Interviewer: What surface does the binder cover on this target, an actinomycete enzyme of the catechol 2,3-dioxygenase-like lactoylglutathione lyase family?

Designer: An exposed strand edge and the sheet face beside it. These structures and outcomes are computed predictions, untested by experiment.

Interviewer: The target sequence is: MDRSPAPVLAGVHHLKLPVADLARSREWYADRLGYEAAIEFIEDGRLMGCMLRHPRGGPDFALRLDPARAEAAAGFDYFAIGVPDKAAIDELAERLTALGEAHAGVHLATVGWILPMLHDPDGHEIRFYTIEHHTPVNTREHHTPVNAREHHTPVNAREHHTPVGTEGTMTVRDPRETAQQREQAHGAPSAPAAAGRPDHDGAAGRPPEQDRAPAAE

The starting minibinder, of 67 residues, is: MYKVFENALARIEIETNDGGTPIVSLELNKPNFTEEEWRDIRDLLSDLAKEDPDAKELLEYFDIFRS

Predicted starting complex, target first:
């Protein structure tokens, strides 16, 4: 397809993760990575989903209470989070170590640095890669695959068969008229009262939690 | 420092804590809804999103958490 430019994409909108315990995971991501809860979904008095937002540039996480899917998804590194440079990834590793989290430490990768083997409470591996690259000219002795990362997928990775066929969704035309009609249905209140956030500050952290029984593997 | 919007199916709370980031909560009064009831909840969110930026983000995530 050399006829037209690639479509425009704007990065990762969010990452959706199934979890077995929302309160546990919400606190884990807050304490380890600095995430803050921004949206809660509650059904019948119980928290069923939570959106986490990072104040300094991480992707949004949408955590959904789904213990069966959390168990099925454990152990694979579906995504990696970028960090700016070596100093940032070292600082992250030091923070995680100080909190008692197991990980493999910062490794020299082919073009940058990687922090692998961090697992959240449901066993989702979260990897971090630096956006900064190093100059690899003199890294011959470290050229062996330090993290053993390969495209050689273990044989068991073939089951993400899309459960639902997508037939019948592509032939609907004309979404623009519908969008215009919806806009028209909402008379434009001219000045949404700036429900003005009163100016307050004052964050109070809570102590980190250390509770993980050593999960045998 | 928070707002509440409610109908027969759902309650939406927008809470601005001293911790800075507003927390938006959608509470549903039962575990299952018909498609028409889901549409009514989505319409409520759409109306609120026109007037409150915090509700706009909840609308964006509504379908994500429903699936």
């Amino acid at each position: 397809m050399d006829r037209s430019p690639a479509p425009v994409l704007a990065g990762v909108h969010h990452l959706k993760l199934p979890v077995a315990d929302l309160a546990r995971s919400r606190e884990w991501y807050a304490d380890r990575l600095g995430y803050e809860a921004a949206i809660e979904f509650i059904e019948d008095g119980r928290l069923m989903g939570c959106m986490l937002r990072h104040p300094r540039g991480g992707p949004d996480f949408a955590l959904r209470l789904d213990p069966a899917r959390a168990e099925a998804a454990a152990g694979f590194d579906y995504f990696a989070i970028g960090v700016p440079d070596k100093a940032a990834i070292d600082e992250l590793a030091e923070r995680l170590t100080a909190l008692g989290e197991a990980h493999a430490g910062v490794h020299l990768a082919t073009v940058g640095w990687i922090l692998p083997m961090l697992h959240d409470p449901d066993g989702h591996e979260i990897r971090f890669y630096t956006i900064e690259h190093h100059t690899p000219v003199n890294t011959r002795e470290h050229h062996t695959p330090v993290n053993a990362r390969e495209h050689h997928t273990p044989v068991n990775a073939r089951e993400h068969h899309t459960p639902v066929g997508t037939e019948g969704t592509m032939t609907v035309r004309d979404p623009r008229e519908t969008a215009q009609q919806r806009e028209q249905a909402h008379g434009a209140p001219s000045a949404p009262a700036a429900a003005g956030r009163p100016d307050h500050d004052g964050a109070a952290g809570r102590p980190p939690e250390q509770d993980r029984a050593p999960a045998a593997e | 420092m928070y707002k509440v919007f409610e109908n027969a199916l759902a309650r939406i709370e927008i809470e601005t804590n001293d911790g800075g980031t507003p927390i938006v909560s959608l509470e549903l009064n039962k575990p299952n809804f018909t498609e028409e009831e889901w549409r009514d909840i989505r319409d409520l969110l759409s109306d609120l999103a026109k007037e409150d930026p915090d509700a706009k983000e909840l609308l964006e995530y509504f379908d994500i958490f429903r699936s």

How do they meet?

Designer: The binder's third strand pairs with the target's backbone from A38 to D44. Its second helix lies across the target's F41, M51, H13 and H14. Each round is compared with the parent sequence, the best binder up to that point.

Interviewer: Tighter or looser binding after Y61W in the binder's second helix?

Designer: Tighter, by prediction. Tryptophan keeps tyrosine's packing against the target's H13, H14, I39, F41 and M51, and trades a hydrogen bond to D60 for packing. Its broader ring probably covers this patch better. The pose shifts, bringing the binder's F62 onto the target's F41 and P31 onto the target's D44, while some contact with the target's E40 goes. Y61W joins the parent sequence.

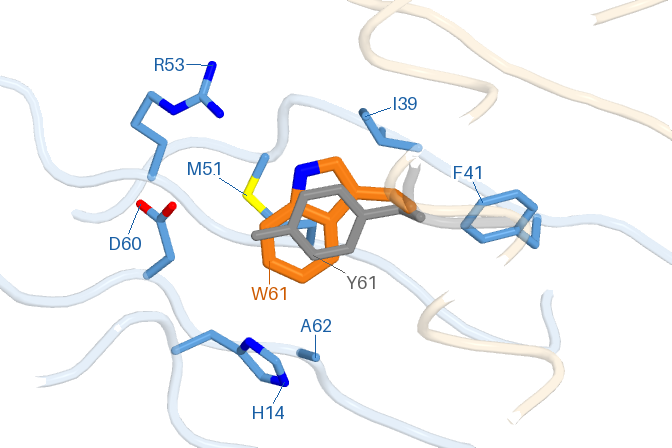
Y61W near the target's H14, F41, M51 and D60, with the old side chain gray, the new one orange and target residues blue. Throughout, dashed lines are the polar contacts of just the one model drawn; the text follows the consensus of the predictions, so the two can differ.

Interviewer: Does V24M, in the pairing strand, leave binding intact?

Designer: Yes, and it is predicted to improve it. Methionine keeps valine's backbone hydrogen bonds to the target's A38 and E40 and also reaches I39, a plausible benefit of a longer nonpolar chain. With a small shift in pose, the binder's E57 leaves that isoleucine and E27 bonds to the target's G45 backbone. V24M is carried forward.

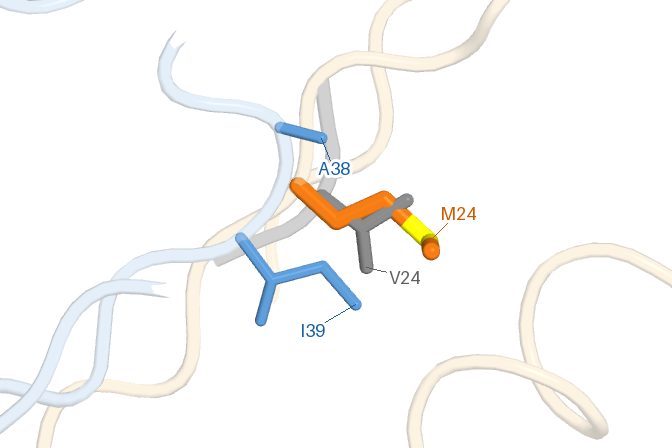
V24M beside the target's A38 and I39.

Interviewer: Is the neighboring replacement I23E deleterious to binding?

Designer: No, it is computed to be neutral. The pose changes, but both side chains only graze the target's A37 and A38, so there seems little to lose. The parent sequence stands.

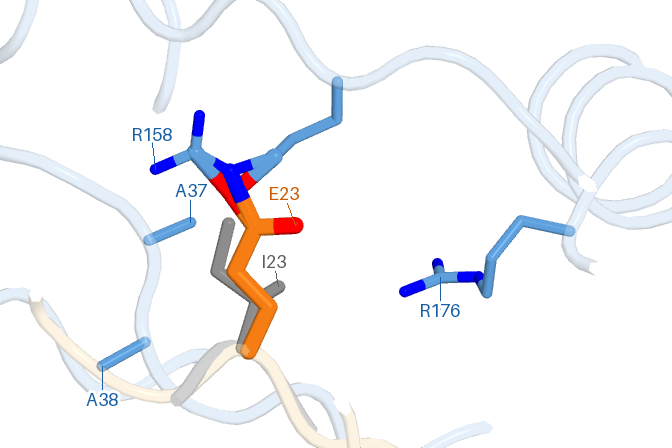
I23E with the target's A37 and A38.

Interviewer: Does N29V, in a binder loop, weaken or strengthen binding?

Designer: Neither; predicted binding is steady, though the pose differs. Valine, like asparagine, merely brushes the target's D44, and is not kept.

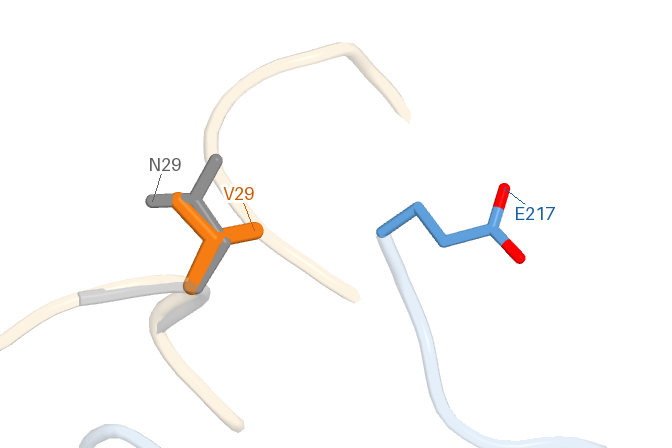
N29V with the target's E217.

Interviewer: How would you describe the impact of F62P, in the second helix?

Designer: Strongly negative, most likely. Phenylalanine rests against the target's F41, whereas the proline variant cannot be placed reliably on the target. Proline removes the aromatic ring and lacks the backbone NH that a helix needs, so both packing and fold may suffer. F62 stays.

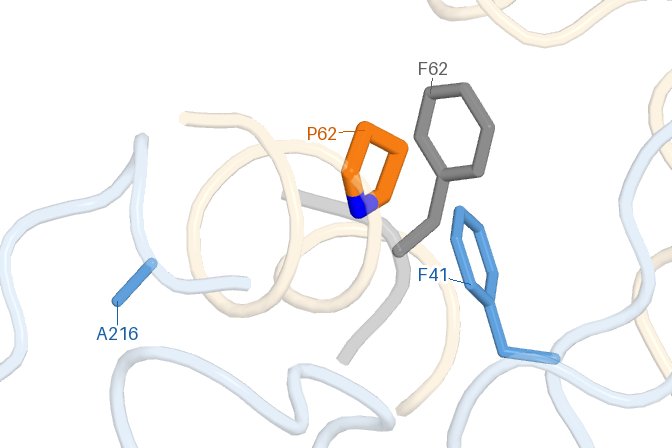
F62P with the target's F41 and A216.

Interviewer: Tighter or looser binding after E35Q, in the binder's first helix?

Designer: Neither, really, in the model. The pose differs, but neither residue makes lasting contact with the target, which may be why the charge hardly matters. The parent sequence is unchanged.

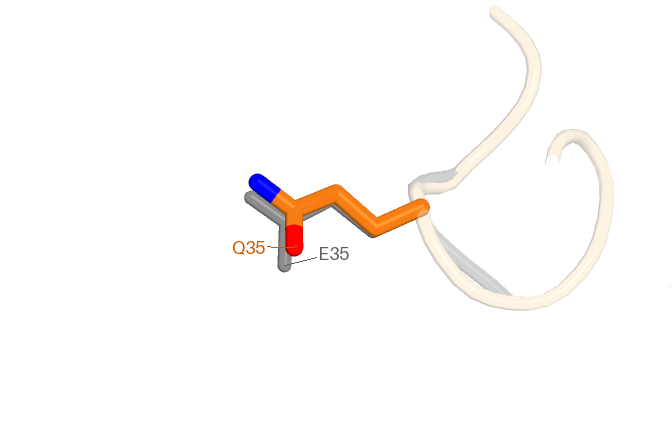
E35Q, with no target residue near enough to draw.

Interviewer: Does W38E, in the same helix, leave binding intact?

Designer: Yes, it is expected to be essentially untouched, although the pose changes. Tryptophan only skims the target's E43, and glutamate loses even that apparently minor contact. It is not adopted.

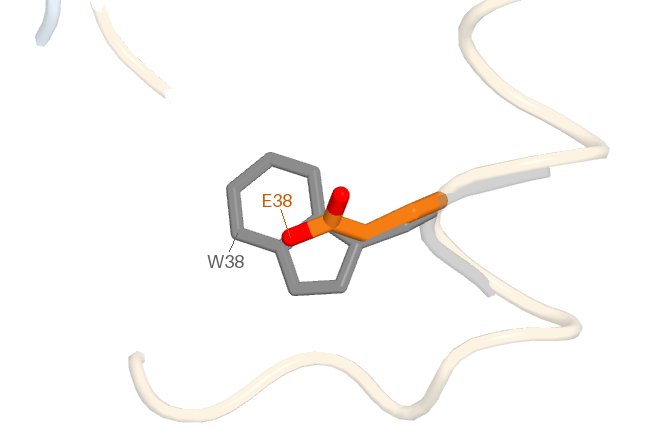
W38E, with no target residue within drawing range.

Interviewer: Are L26M in the pairing strand and R42M in the first helix together deleterious?

Designer: Yes, the prediction is that they are. In an altered pose, M26 keeps leucine's backbone bonds to the target's E40 and I42 and its packing on F41. The binder's position 42 has no stable target contact either way. These contacts don't explain the loss, and both replacements are dropped.

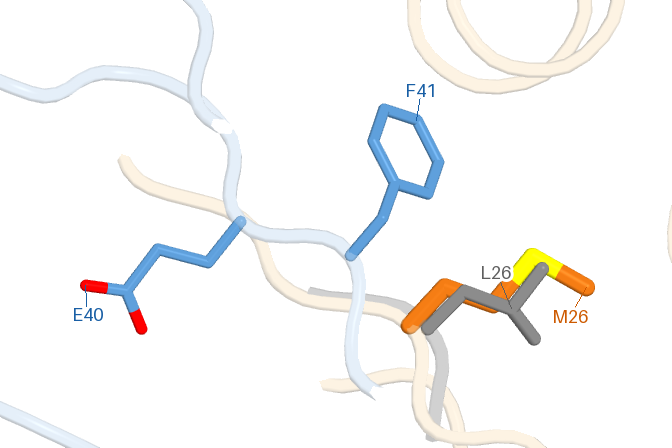
L26M beside the target's E40 and F41.

Interviewer: Does L26R, with E35L in the first helix, weaken or strengthen binding?

Designer: It greatly weakens predicted binding, and no dependable pose emerges. The binder's L26 lies against the target's F41, where a charged side chain would be costly to bury, while its E35 is off the interface. I suspect arginine, but this round cannot separate them. Neither is kept.

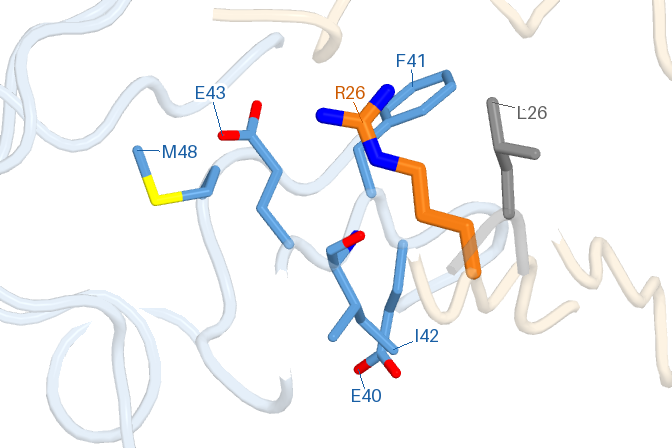
L26R laid onto the earlier design's pose, near the target's E40, F41 and I42.

Interviewer: What is the impact of T21W in the pairing strand with W61M in the second helix?

Designer: Negative, most likely. In a new pose, W21 extends threonine's contact with the target's R53 to E36, A38, H54 and P55. M61 still touches the target's I39, F41 and M51 but gives up H13, H14 and D60. Losing the ring's coverage may outweigh the added contacts, though neither replacement is isolated. The parent sequence stands.

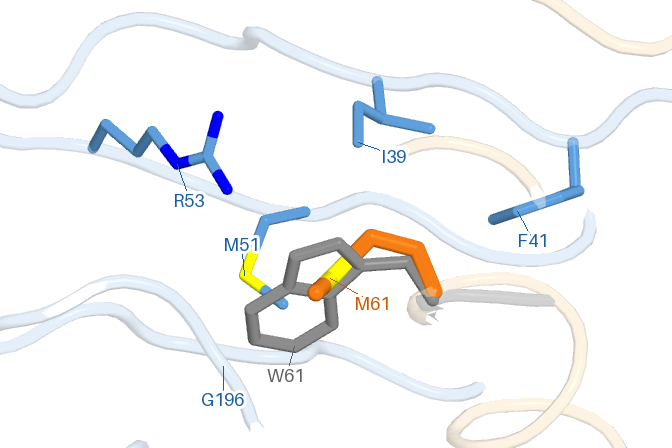
W61M near the target's I39, F41, M51 and R53.

Interviewer: Tighter or looser binding after G19R in a loop and I64V in the second helix?

Designer: Tighter, the model suggests. Glycine has no consistent target contact, but arginine forms a salt bridge with the target's E36. Valine keeps isoleucine's packing on the target's H14 and, in the changed pose, regains a backbone hydrogen bond to K16 seen in the starting design. Either could help, and both enter the parent sequence.

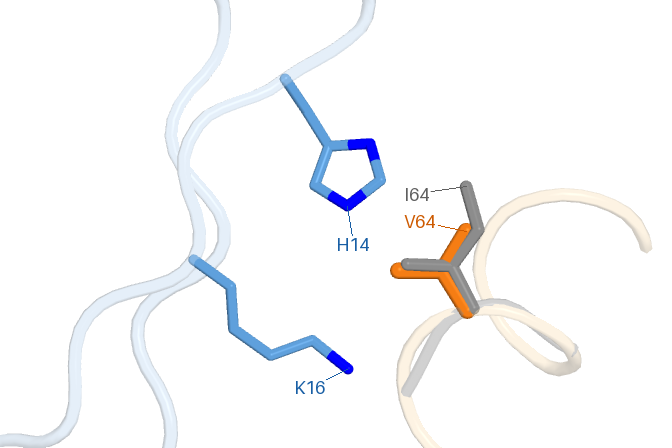
I64V beside the target's H14 and K16.

Interviewer: Do P31V in a loop and L44I in the first helix leave binding intact?

Designer: Yes, essentially untouched in the prediction. Proline's packing against the target's D44 becomes a glancing contact with E43 and D44, and the binder's position 44 stays off the interface. A shift brings the binder's K3 and L48 onto the target's M170, with no net advantage. The pair is set aside.

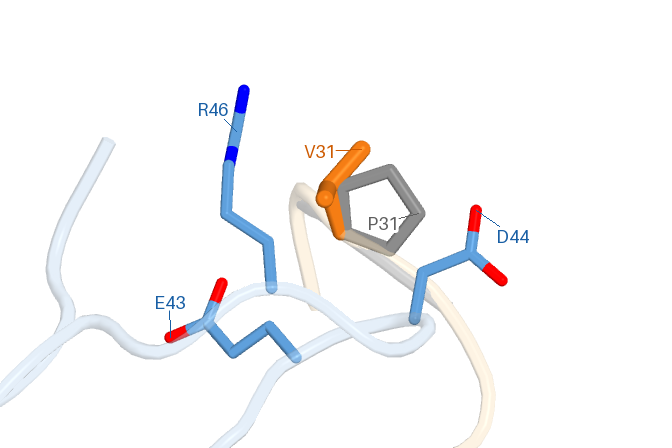
P31V near the target's E43, D44 and R46.

Interviewer: Is S67N, at the binder's C-terminus, deleterious?

Designer: No, it is modelled as neutral. By now serine only brushes the target's K16, and asparagine, in a different pose, makes no lasting contact. Serine stays.

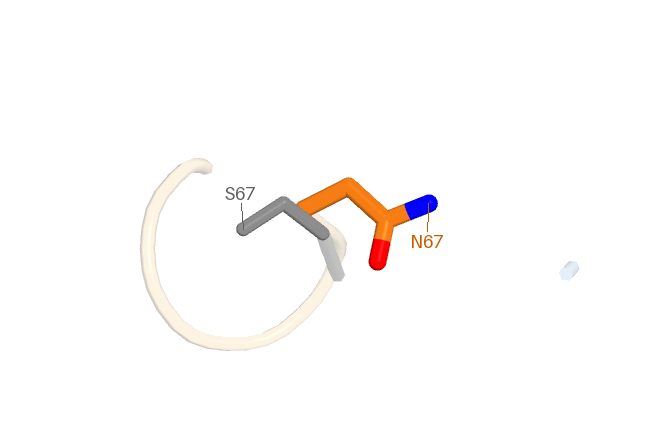
S67N, with no target residue close enough to show.

Interviewer: Does K3E in the first strand, with L58I in the second helix, weaken or strengthen binding?

Designer: It sharply weakens computed binding and changes the pose. Neither residue at binder position 3 holds a target contact. Leucine sits against the target's I39 and F41, which isoleucine hardly reaches. Branching next to the backbone may spoil the fit, although the charge reversal could also contribute. Both are discarded.

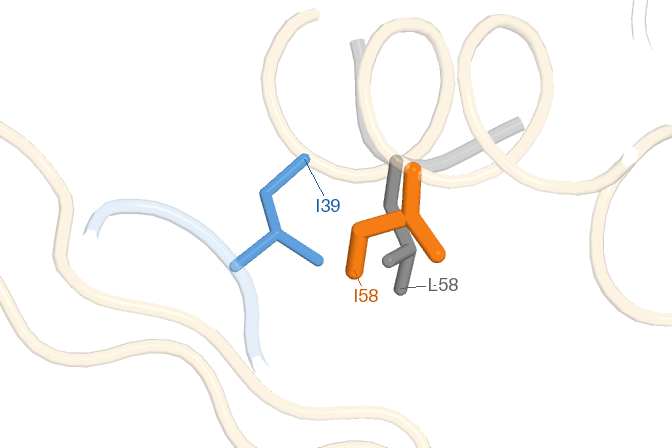
L58I beside the target's I39.

Interviewer: How would you describe the impact of E57N with W61F, both in the second helix?

Designer: Strongly negative, most likely. Asparagine loses glutamate's salt bridge to the target's R53, only grazing it and I39. In the altered pose, phenylalanine keeps most of tryptophan's partners but loses the target's F41. Either loss could matter, and the parent sequence keeps E57 and W61.

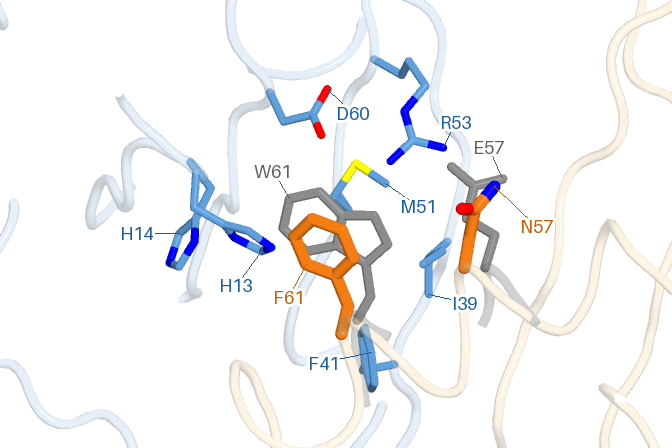
W61F and E57N near the target's H13, H14, I39, F41 and R53.

Interviewer: Tighter or looser binding after L58W alone?

Designer: Much looser, by prediction. The pose changes, and tryptophan touches the target's I39 but no longer F41. Its ring may be too bulky here. Since isoleucine also loses that packing, the site seems to need leucine's shape as well as its nonpolar character. L58 stays.

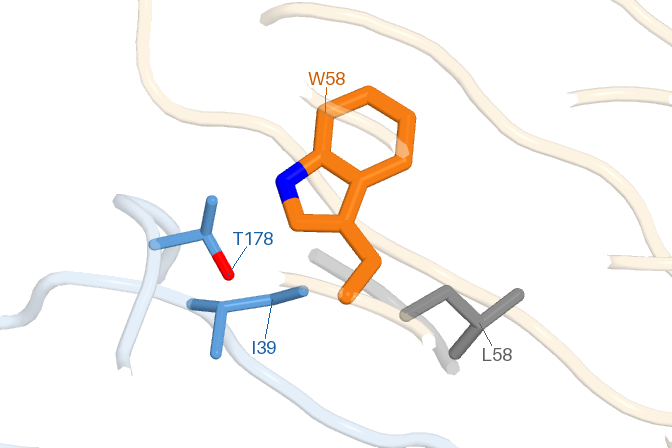
L58W with the target's I39 and T178.

Interviewer: Does Y2E, in the binder's first strand, leave binding intact?

Designer: Yes, predicted binding is about the same, in a different pose. Tyrosine packs against the target's T178 and glutamate does not, so that contact looks dispensable. Y2E is not kept.

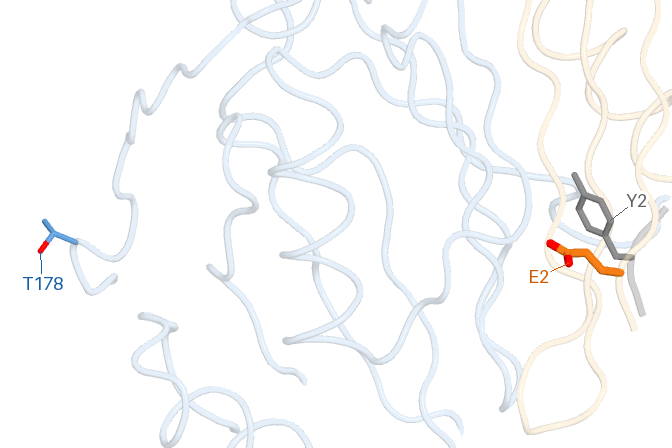
Y2E with the target's T178.

Interviewer: Which design comes out best overall?

Designer: The one carrying Y61W, V24M, G19R and I64V. It is predicted to bind far better than the start, with a confidently modelled interface. Its sequence is: MYKVFENALARIEIETNDRGTPIMSLELNKPNFTEEEWRDIRDLLSDLAKEDPDAKELLEWFDVFRS

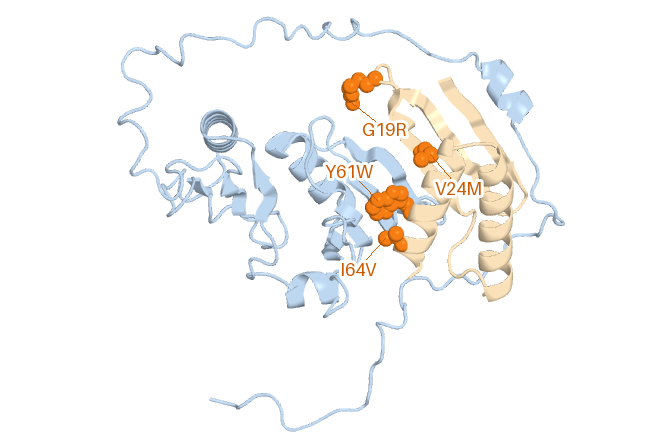
The final complex, with the target pale blue, the binder pale orange and side chains that differ from the start as orange spheres.

Interviewer: What does this target want from a binder?

Designer: The predictions favor a strand paired along the target's edge through the backbones of binder residues 24, 26 and 28, with methionine at 24 reaching the target's I39. Beside it, they favor a nonpolar cluster around the target's F41, made of the binder's L26, L58, W61, F62 and F65. Tryptophan at 61 does best, spanning from that cluster to the target's H13 and H14.

At the rim, the favored design pairs its R19 with the target's E36 and its E57 with the target's R53, and sets its V64 against the target's H14, though none of these is tested alone. Binder positions 2, 23, 29, 35, 38 and 67 tolerate the replacements tried.

The predictions argue against proline at 62 and tryptophan at 58. Less certainly, because they come from paired replacements, they also discourage isoleucine at 58, arginine or methionine at 26, and methionine or phenylalanine at 61.